# Redesigning a minibinder for a bacterial DUF29 domain-containing protein

Target sequence: MEEAEEGLEALLQSMSKQERRATQSQLIRLMKHIIKWKSQPERRSVSWAVSIANARYEILETQEYEPSITDDVIRALWERAFKQAQKEAEIEMQKKSAIQSLSWDEVFNEDYTLANNE

Starting binder: MASEDYRDLLRRLERKLEEIDELPPEERLEEAERYSRQAKSTRARLKRRLRHQRFSRRARRRIKRILFVIEALDEIVRQLRRRAR

Computed backbone of the complex, before any changes:
Amino acid sequence: MEEAEEGLEALLQSMSKQERRATQSQLIRLMKHIIKWKSQPERRSVSWAVSIANARYEILETQEYEPSITDDVIRALWERAFKQAQKEAEIEMQKKSAIQSLSWDEVFNEDYTLANNE
Amino acid sequence: MASEDYRDLLRRLERKLEEIDELPPEERLEEAERYSRQAKSTRARLKRRLRHQRFSRRARRRIKRILFVIEALDEIVRQLRRRAR
Repeated sequence: MEEAEEGLEALLQSMSKQERRATQSQLIRLMKHIIKWKSQPERRSVSWAVSIANARYEILETQEYEPSITDDVIRALWERAFKQAQKEAEIEMQKKSAIQSLSWDEVFNEDYTLANNE
Repeated sequence: MASEDYRDLLRRLERKLEEIDELPPEERLEEAERYSRQAKSTRARLKRRLRHQRFSRRARRRIKRILFVIEALDEIVRQLRRRAR
């Protein structure tokens, strides 16, 4: 009985860890595309706008279904996610990023869409 | 079907958009047009399902996100056609 309960708790903990890793992955994806958007305005694309919008949506949806992934959890992941996103963006851009940080508003609230005449 | 199946489809479509963006410029239009043609039946089927079937809230949201990505693919095709003239 106790071993069965411990097995269930380990499974639930593993599921929460999986959602935390998924959230971190989406945060890295989101930050990477914002870094590229701000660094390469001439290369802005519908694909980048979609990536930003969908990554935001996935994080918010995950928080609805896994309430333990709070905004404070996202803030705890922030520095590591940013450093990884910066590294990945620099590889893809083939140059160093001038962006040294991103604010919460830049990541979750700022509008990243293409205007038709741009 | 299950919400997880729509999650997988969404990820595959998002990856395809990025793959098209990563192609050499001269190859993007043909690949985007090919995938846009393949997505037409998927779009029609998903719109019909939204009208006529019940879905969990999560699955319904994912279907709407899939339709959003397919619309983005059509916009990519339109932009590439304008540039190619």

None of these binders has been made or tested; their structures and binding effects are all computed predictions.

## The binder's third helix

Step 1: what comes of changing binder arginine 61 to glutamate? The arginine rests on the target's Tyr57 and forms a salt bridge with its Glu64.

Prediction: The substitution is expected to help, and this design becomes the incumbent, the best so far. The glutamate only grazes Tyr57, but binder Arg65 now packs against target Asn54. An acid may steady the neighboring binder arginines.

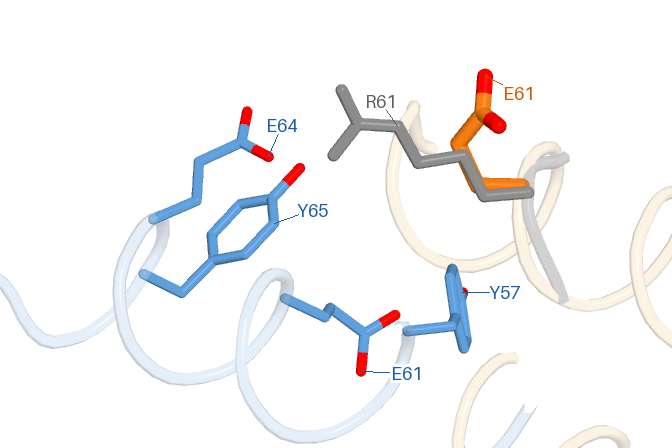
Arginine 61 to glutamate near target Tyr57, Glu61, Glu64 and Tyr65, with the old side chain gray, the new one orange and target residues blue. Here and below, any dashes link polar atoms that lie close in one sampled model; some don't hold up in repeat predictions, and the text doesn't count them.

Step 2: how do valine 69 to tyrosine, glutamine 79 to leucine and arginine 83 to methionine fare together? Val69 brushes the target's Val50 and Asn54, Gln79 brushes its Val46 and Leu114, and Arg83 has no lasting contact.

Prediction: They are expected to hurt badly, and no reliable bound structure emerges. Tyrosine may be too bulky here, though any of the three could be responsible.

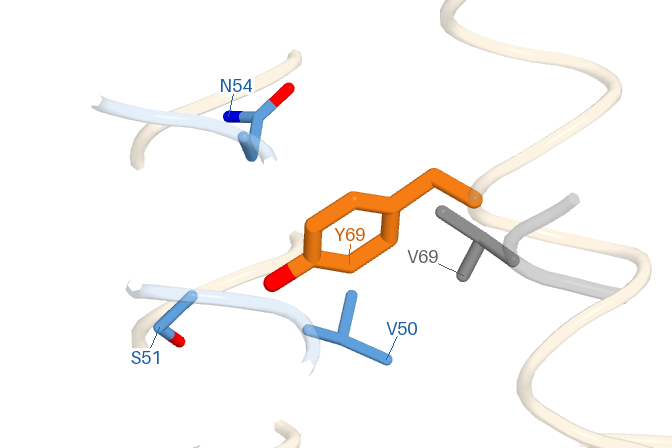
Valine 69 to tyrosine, with target Val50, Ser51 and Asn54.

Step 3: what about alanine 72 to glycine? The alanine lightly touches the target's Val46 and Val50.

Prediction: This is predicted to weaken binding. Glycine keeps both faint contacts and binder Glu75 settles on Val46, but binder Asp21 loses a hydrogen bond to target Ser45. The contacts offer no clear cause.

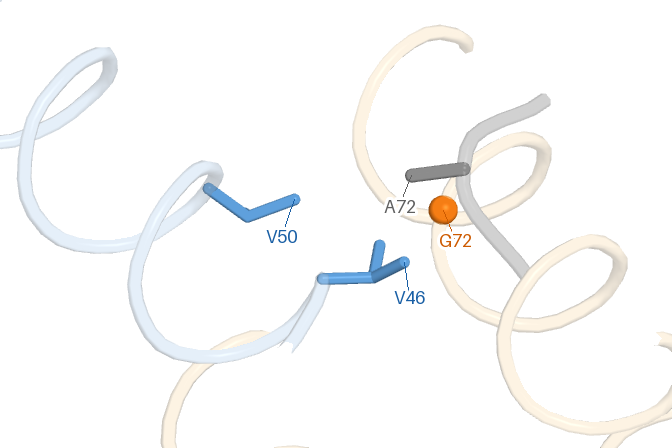
Alanine 72 to glycine, with target Val46 and Val50.

## The first helix and its neighbors

Step 4: what follows from glutamate 14 to leucine, arginine 58 to glutamate and phenylalanine 68 to tryptophan? On the target, Glu14 pairs with Arg29 and hydrogen-bonds to Asn54, Arg58 pairs with Glu61 and lies against Tyr65, and Phe68 covers Val50 and Ala53.

Prediction: The trio is predicted to be very harmful, leaving the binder's placement uncertain. Plausibly, it gives up two salt bridges while pointing an acid at target Glu61, and the larger ring may also fit poorly.

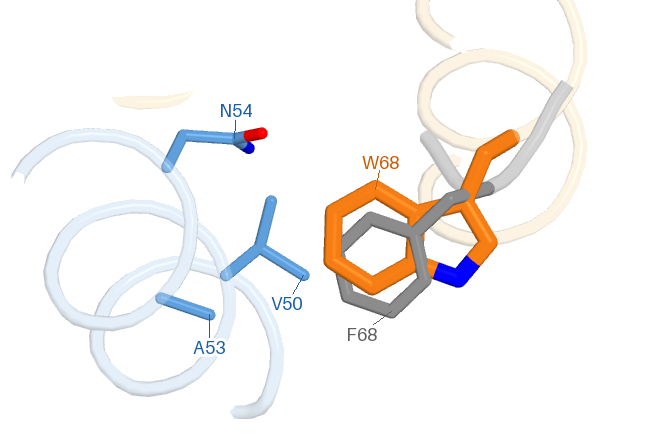
Phenylalanine 68 to tryptophan, with target Val50, Ala53 and Asn54.

Step 5: what happens with arginine 7 to valine, arginine 11 to leucine and arginine 57 to leucine? Arg7 skims the target's Glu58, Arg11 pairs with that acid while sitting near its like-charged Arg29, and Arg57 pairs with its Glu64.

Prediction: Binding is predicted to weaken. Leu11 packs against target Arg29, but the other two replacements make only glancing contact. The first helix rearranges its contacts, and binder Arg65 loses its hydrogen bond to target Asn54. The added grease probably cannot repay two lost salt bridges.

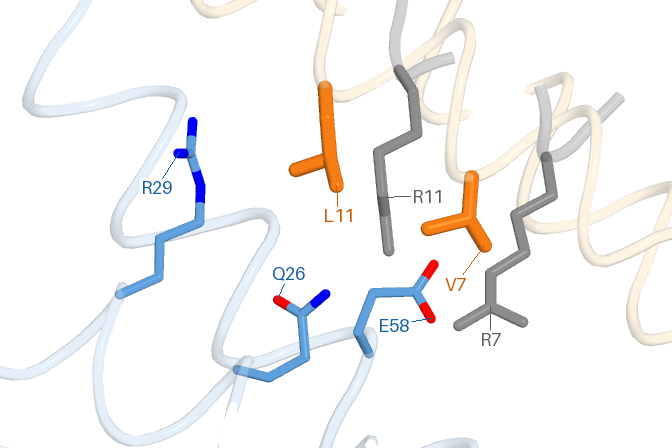
Arginine 11 to leucine and arginine 7 to valine, with target Gln26, Arg29 and Glu58.

Step 6: how about glutamate 18 to glutamine with glutamate 31 to arginine? Glu18 just reaches the target's His33 and Ser47, while Glu31, on the second helix, makes no stable contact.

Prediction: The pair is predicted to be helpful and joins Glu61 in the incumbent. Gln18 grazes only Ser47, and Arg31 stays clear of the target. Contacts do not explain the gain, though a more positive binder may suit this acidic target.

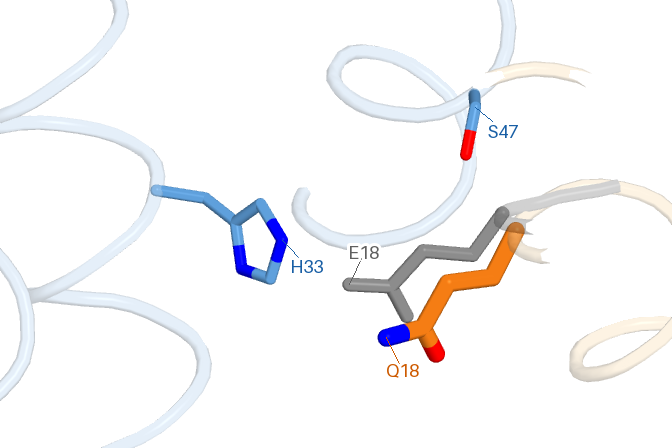
Glutamate 18 to glutamine, with target His33 and Ser47.

## Around the target's Tyr65, Asn54 and Val46

Step 7: what is the effect of arginine 58 to methionine with isoleucine 76 to threonine? Arg58 packs against the target's Glu61 and Tyr65, with a salt bridge to the first and a backbone hydrogen bond to the second. Ile76 sits on target Val46.

Prediction: These are expected to hurt considerably. Methionine still lies against Tyr65 but makes neither polar interaction, and threonine only skims Val46. The missing charge at 58 is a likely cause.

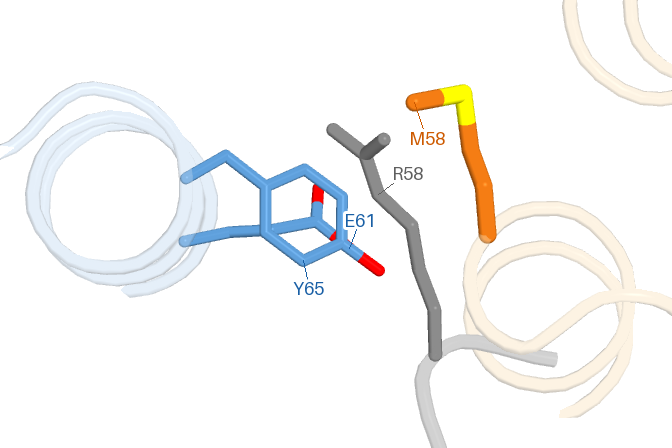
Arginine 58 to methionine, with target Glu61 and Tyr65.

Step 8: what of aspartate 21 to leucine, arginine 58 to glutamine and isoleucine 76 to leucine? Asp21 hydrogen-bonds to the target's Ser45 and leans on its Ser47, while Arg58 and Ile76 hold the contacts just described.

Prediction: Binding is predicted to weaken sharply, with no trustworthy model of the complex. Leucine cannot hydrogen-bond to a serine and glutamine cannot form a salt bridge, so polar anchors may fail at both ends of the site.

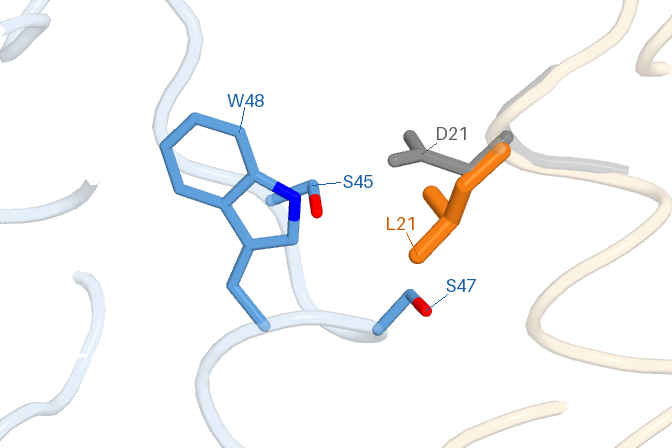
Aspartate 21 to leucine, with the variant laid onto the earlier design's pose beside target Ser45, Ser47 and Trp48.

Step 9: how does arginine 65 to glutamine fare alone? The arginine hydrogen-bonds to the target's Asn54 and packs against both that residue and Tyr57.

Prediction: It is predicted to be harmful. Glutamine preserves these contacts, but binder Glu14 now lies close to target Glu58. The arginine's positive charge may offset repulsion among the nearby acids.

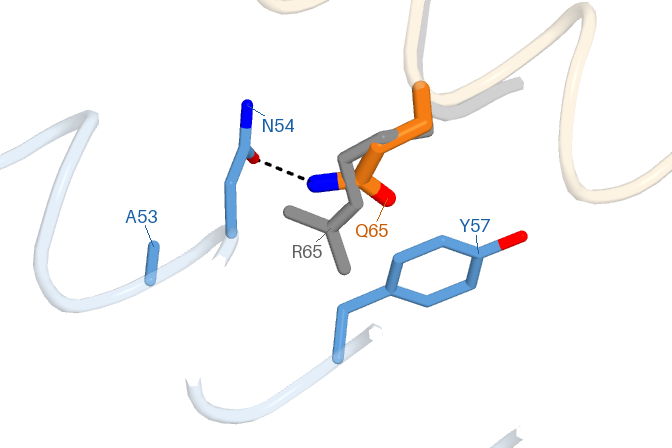
Arginine 65 to glutamine, with target Ala53, Asn54 and Tyr57.

Step 10: what if alanine 72 to glycine is combined with isoleucine 76 to threonine? Ala72 brushes the target's Val46 and Val50, and Ile76 packs against Val46.

Prediction: Together they are predicted to strengthen binding, and both enter the incumbent. Each new residue only grazes Val46, while binder Glu75 packs against it. Two smaller residues may let the helix seat differently. Glycine alone is unfavorable on the earlier incumbent, so its effect appears to depend on context.

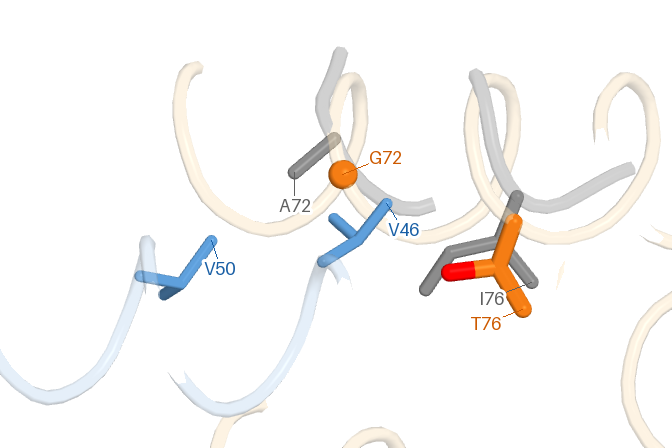
Alanine 72 to glycine and isoleucine 76 to threonine, with target Val46 and Val50.

## Along the target's central helix

Step 11: what results from arginine 58 to asparagine with glutamate 61 to lysine? Arg58 pairs with the target's Glu61 and rests on its Tyr65; the binder's own Glu61 rests on target Tyr57.

Prediction: The combination is expected to hurt severely. Asn58 hardly reaches the target. Lys61 keeps the Tyr57 contact and pairs with target Glu64, while binder Arg65 trades its Asn54 hydrogen bond for salt bridges to target Glu58 and Glu61. The new charge pairs apparently cannot replace the original arrangement.

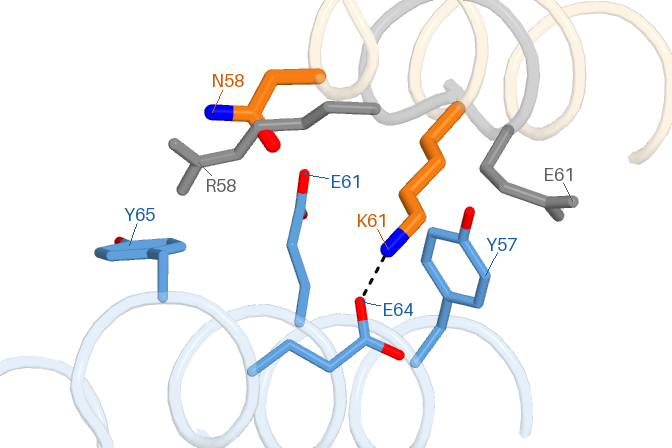
Arginine 58 to asparagine and glutamate 61 to lysine, with target Tyr57, Glu61, Glu64 and Tyr65.

Step 12: how do phenylalanine 68 to glutamine and arginine 83 to lysine compare? Phe68 lies across the target's Val50 and Ala53, and Arg83 brushes its Arg44.

Prediction: They are predicted to weaken binding greatly. Neither replacement stays in touch with the target. Uncovering the small hydrophobic patch under the ring is probably the larger loss.

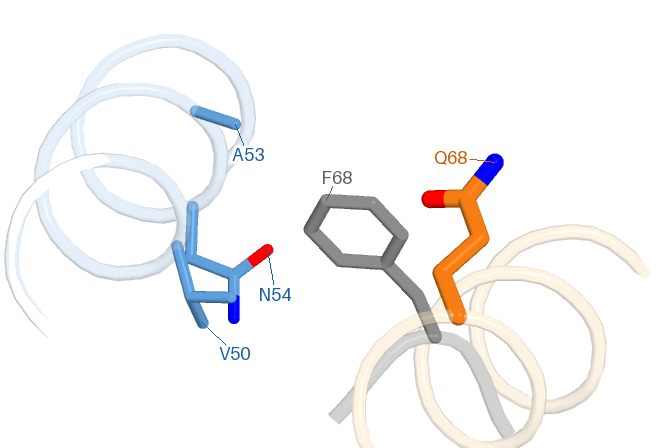
Phenylalanine 68 to glutamine, with target Val50, Ala53 and Asn54.

Step 13: what about arginine 65 to glutamine alongside arginine 83 to phenylalanine? Arg65 hydrogen-bonds to the target's Asn54 and lies on its Tyr57, while Arg83 only skims its Arg44.

Prediction: This is expected to hurt. Gln65 packs against Asn54 and Tyr57 but hydrogen-bonds to target Glu58 instead, and Phe83 finds no partner. Binder Glu14 again approaches Glu58, supporting the idea that the charge at 65 matters.

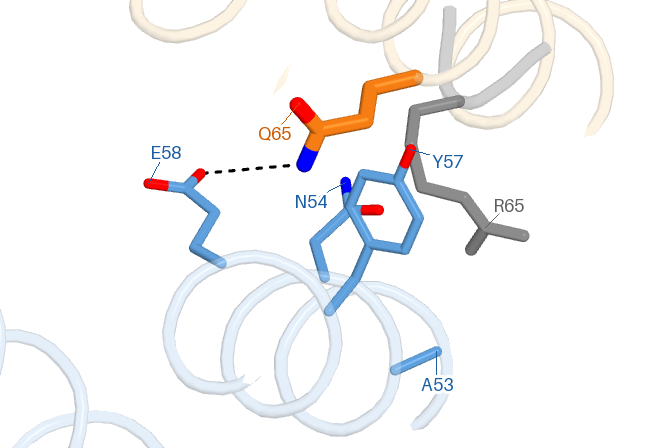
Arginine 65 to glutamine, with target Ala53, Asn54, Tyr57 and Glu58.

Step 14: what comes of leucine 17 to threonine with arginine 82 to threonine? Leu17 packs against the target's Ser47 and Val50, and Arg82 grazes its Asn116 and Asn117.

Prediction: The pair is predicted to be very harmful. Thr17 contacts target Val46 and Ser47 but leaves Val50, and Thr82 loses touch. Binder Arg65 drops its hydrogen bond and binder Glu75 its packing, suggesting that a shorter side chain at 17 unsettles the wider fit.

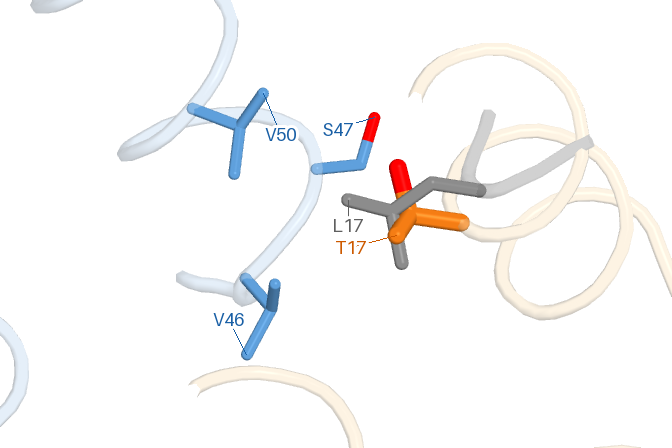
Leucine 17 to threonine, with target Val46, Ser47 and Val50.

Step 15: what happens with glutamate 61 to isoleucine and glutamine 79 to asparagine? Binder Glu61 rests on the target's Tyr57, and Gln79 brushes its Val46 and Leu114.

Prediction: Binding is predicted to weaken substantially. Ile61 leaves Tyr57 and only skims target Glu64, while Asn79 adds a faint contact with target Asn117. As in step 11, binder Arg65 abandons its Asn54 hydrogen bond for the target's acids, hinting that an acid at 61 helps orient it.

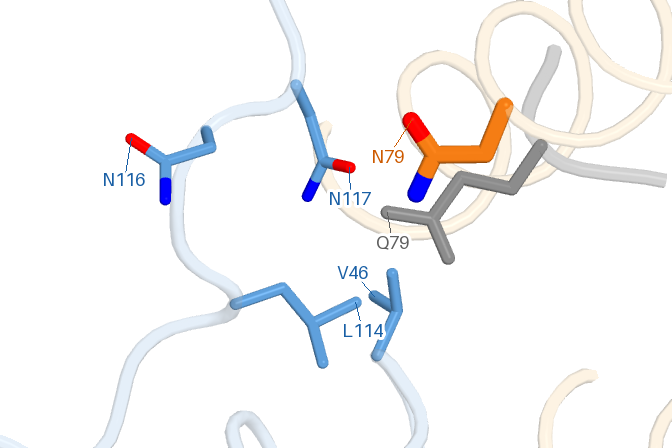
Glutamine 79 to asparagine, with target Val46, Leu114, Asn116 and Asn117.

Step 16: how do leucine 10 to tyrosine, glutamate 61 to aspartate and isoleucine 66 to alanine fare? Leu10 just reaches the target's Asn54 and Glu58, binder Glu61 lies on target Tyr57, and Ile66 has no consistent contact.

Prediction: The set is expected to help, and all three pass into the incumbent. Tyr10 packs against target Tyr57 and Glu58 and hydrogen-bonds to the latter. Asp61 keeps its charge and its contact, and Ala66 stays off the target. Tyrosine's ring and hydroxyl are a plausible source of the gain, though no variant isolates them.

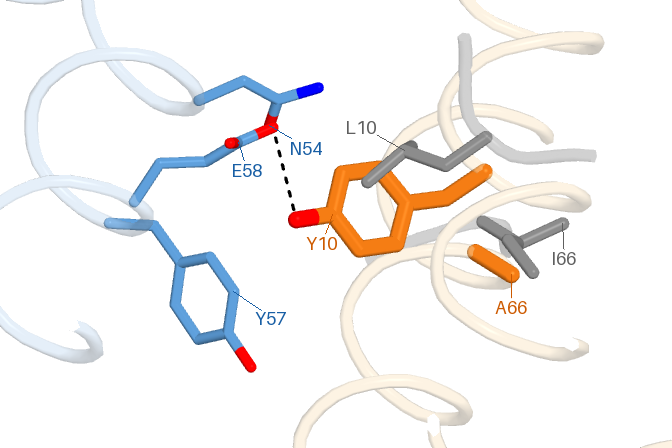
Leucine 10 to tyrosine and isoleucine 66 to alanine, with target Asn54, Tyr57 and Glu58.

## Beside the target's Arg29 and Val46

Step 17: what does glutamate 14 to alanine do? The glutamate forms a salt bridge with the target's Arg29 and both packs against and hydrogen-bonds to its Asn54.

Prediction: It is predicted to be harmless but no improvement, so the incumbent stands. Alanine only brushes Asn54, while binder Val69 gains packing on target Val50. Glutamate's polar contacts may only just repay the cost of displacing water.

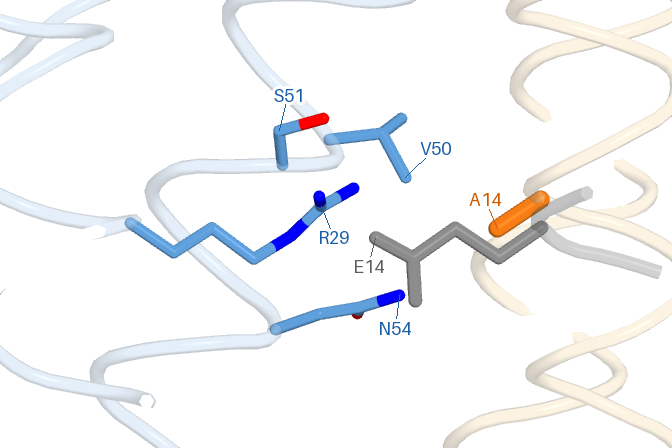
Glutamate 14 to alanine, with target Arg29, Val50, Ser51 and Asn54.

Step 18: what about glutamate 75 to leucine? The glutamate packs against the target's Val46.

Prediction: Binding is expected to stay about the same, and the substitution is not kept. Leucine also packs against Val46, and binder Asp21 gains a hydrogen bond to target Trp48. Either side chain probably offers enough hydrocarbon for this contact.

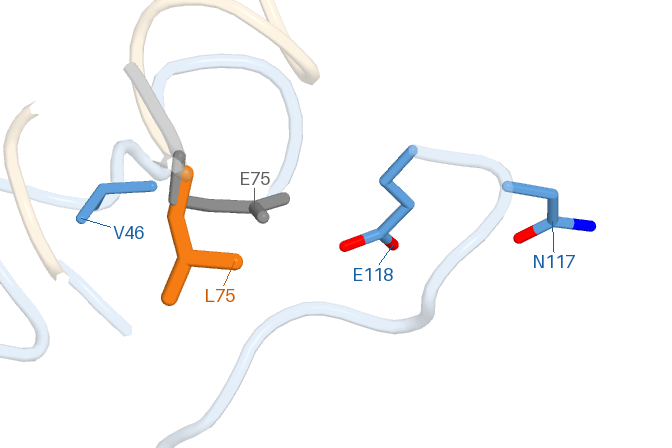
Glutamate 75 to leucine, with target Val46, Asn117 and Glu118.

## What the target wants from a binder

The best design comes from step 16 and carries Tyr10, Gln18, Arg31, Asp61, Ala66, Gly72 and Thr76. It has a confidently modelled interface and is predicted to bind far better than the starting binder.

Final sequence: MASEDYRDLYRRLERKLQEIDELPPEERLERAERYSRQAKSTRARLKRRLRHQRFSRRARDRIKRALFVIEGLDETVRQLRRRAR

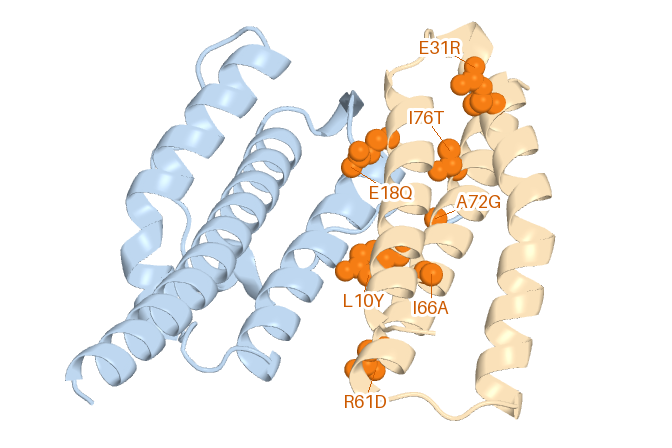
The whole final complex, with the target pale blue, the binder pale orange and side chains that differ from the start as orange spheres.

The predictions favor arginines facing the target's acidic helix: binder Arg11 pairs with Glu58, Arg57 with Glu64, and Arg58 and Arg62 with Glu61. Binder Arg65 does better than glutamine against target Asn54 and Tyr57. Amid these positive charges, binder position 61 prefers an acid.

They also favor hydrophobic cover for target Val50 from binder Leu17 and Phe68, a tyrosine at 10 reaching target Tyr57 and Glu58, and Asp21 beside target Ser45. Near target Val46, small residues at 72 and 76 work as a pair. Position 14 tolerates alanine, and position 75 tolerates leucine.

The changes to avoid are removing Arg58, neutralizing Arg65, swapping the other salt-bridging arginines for hydrophobic residues, and putting polar residues at 17 or 68. Larger rings at 68 or 69 are also suspect. Apart from the one about Arg65, these warnings come from combined substitutions, so individual blame remains an inference.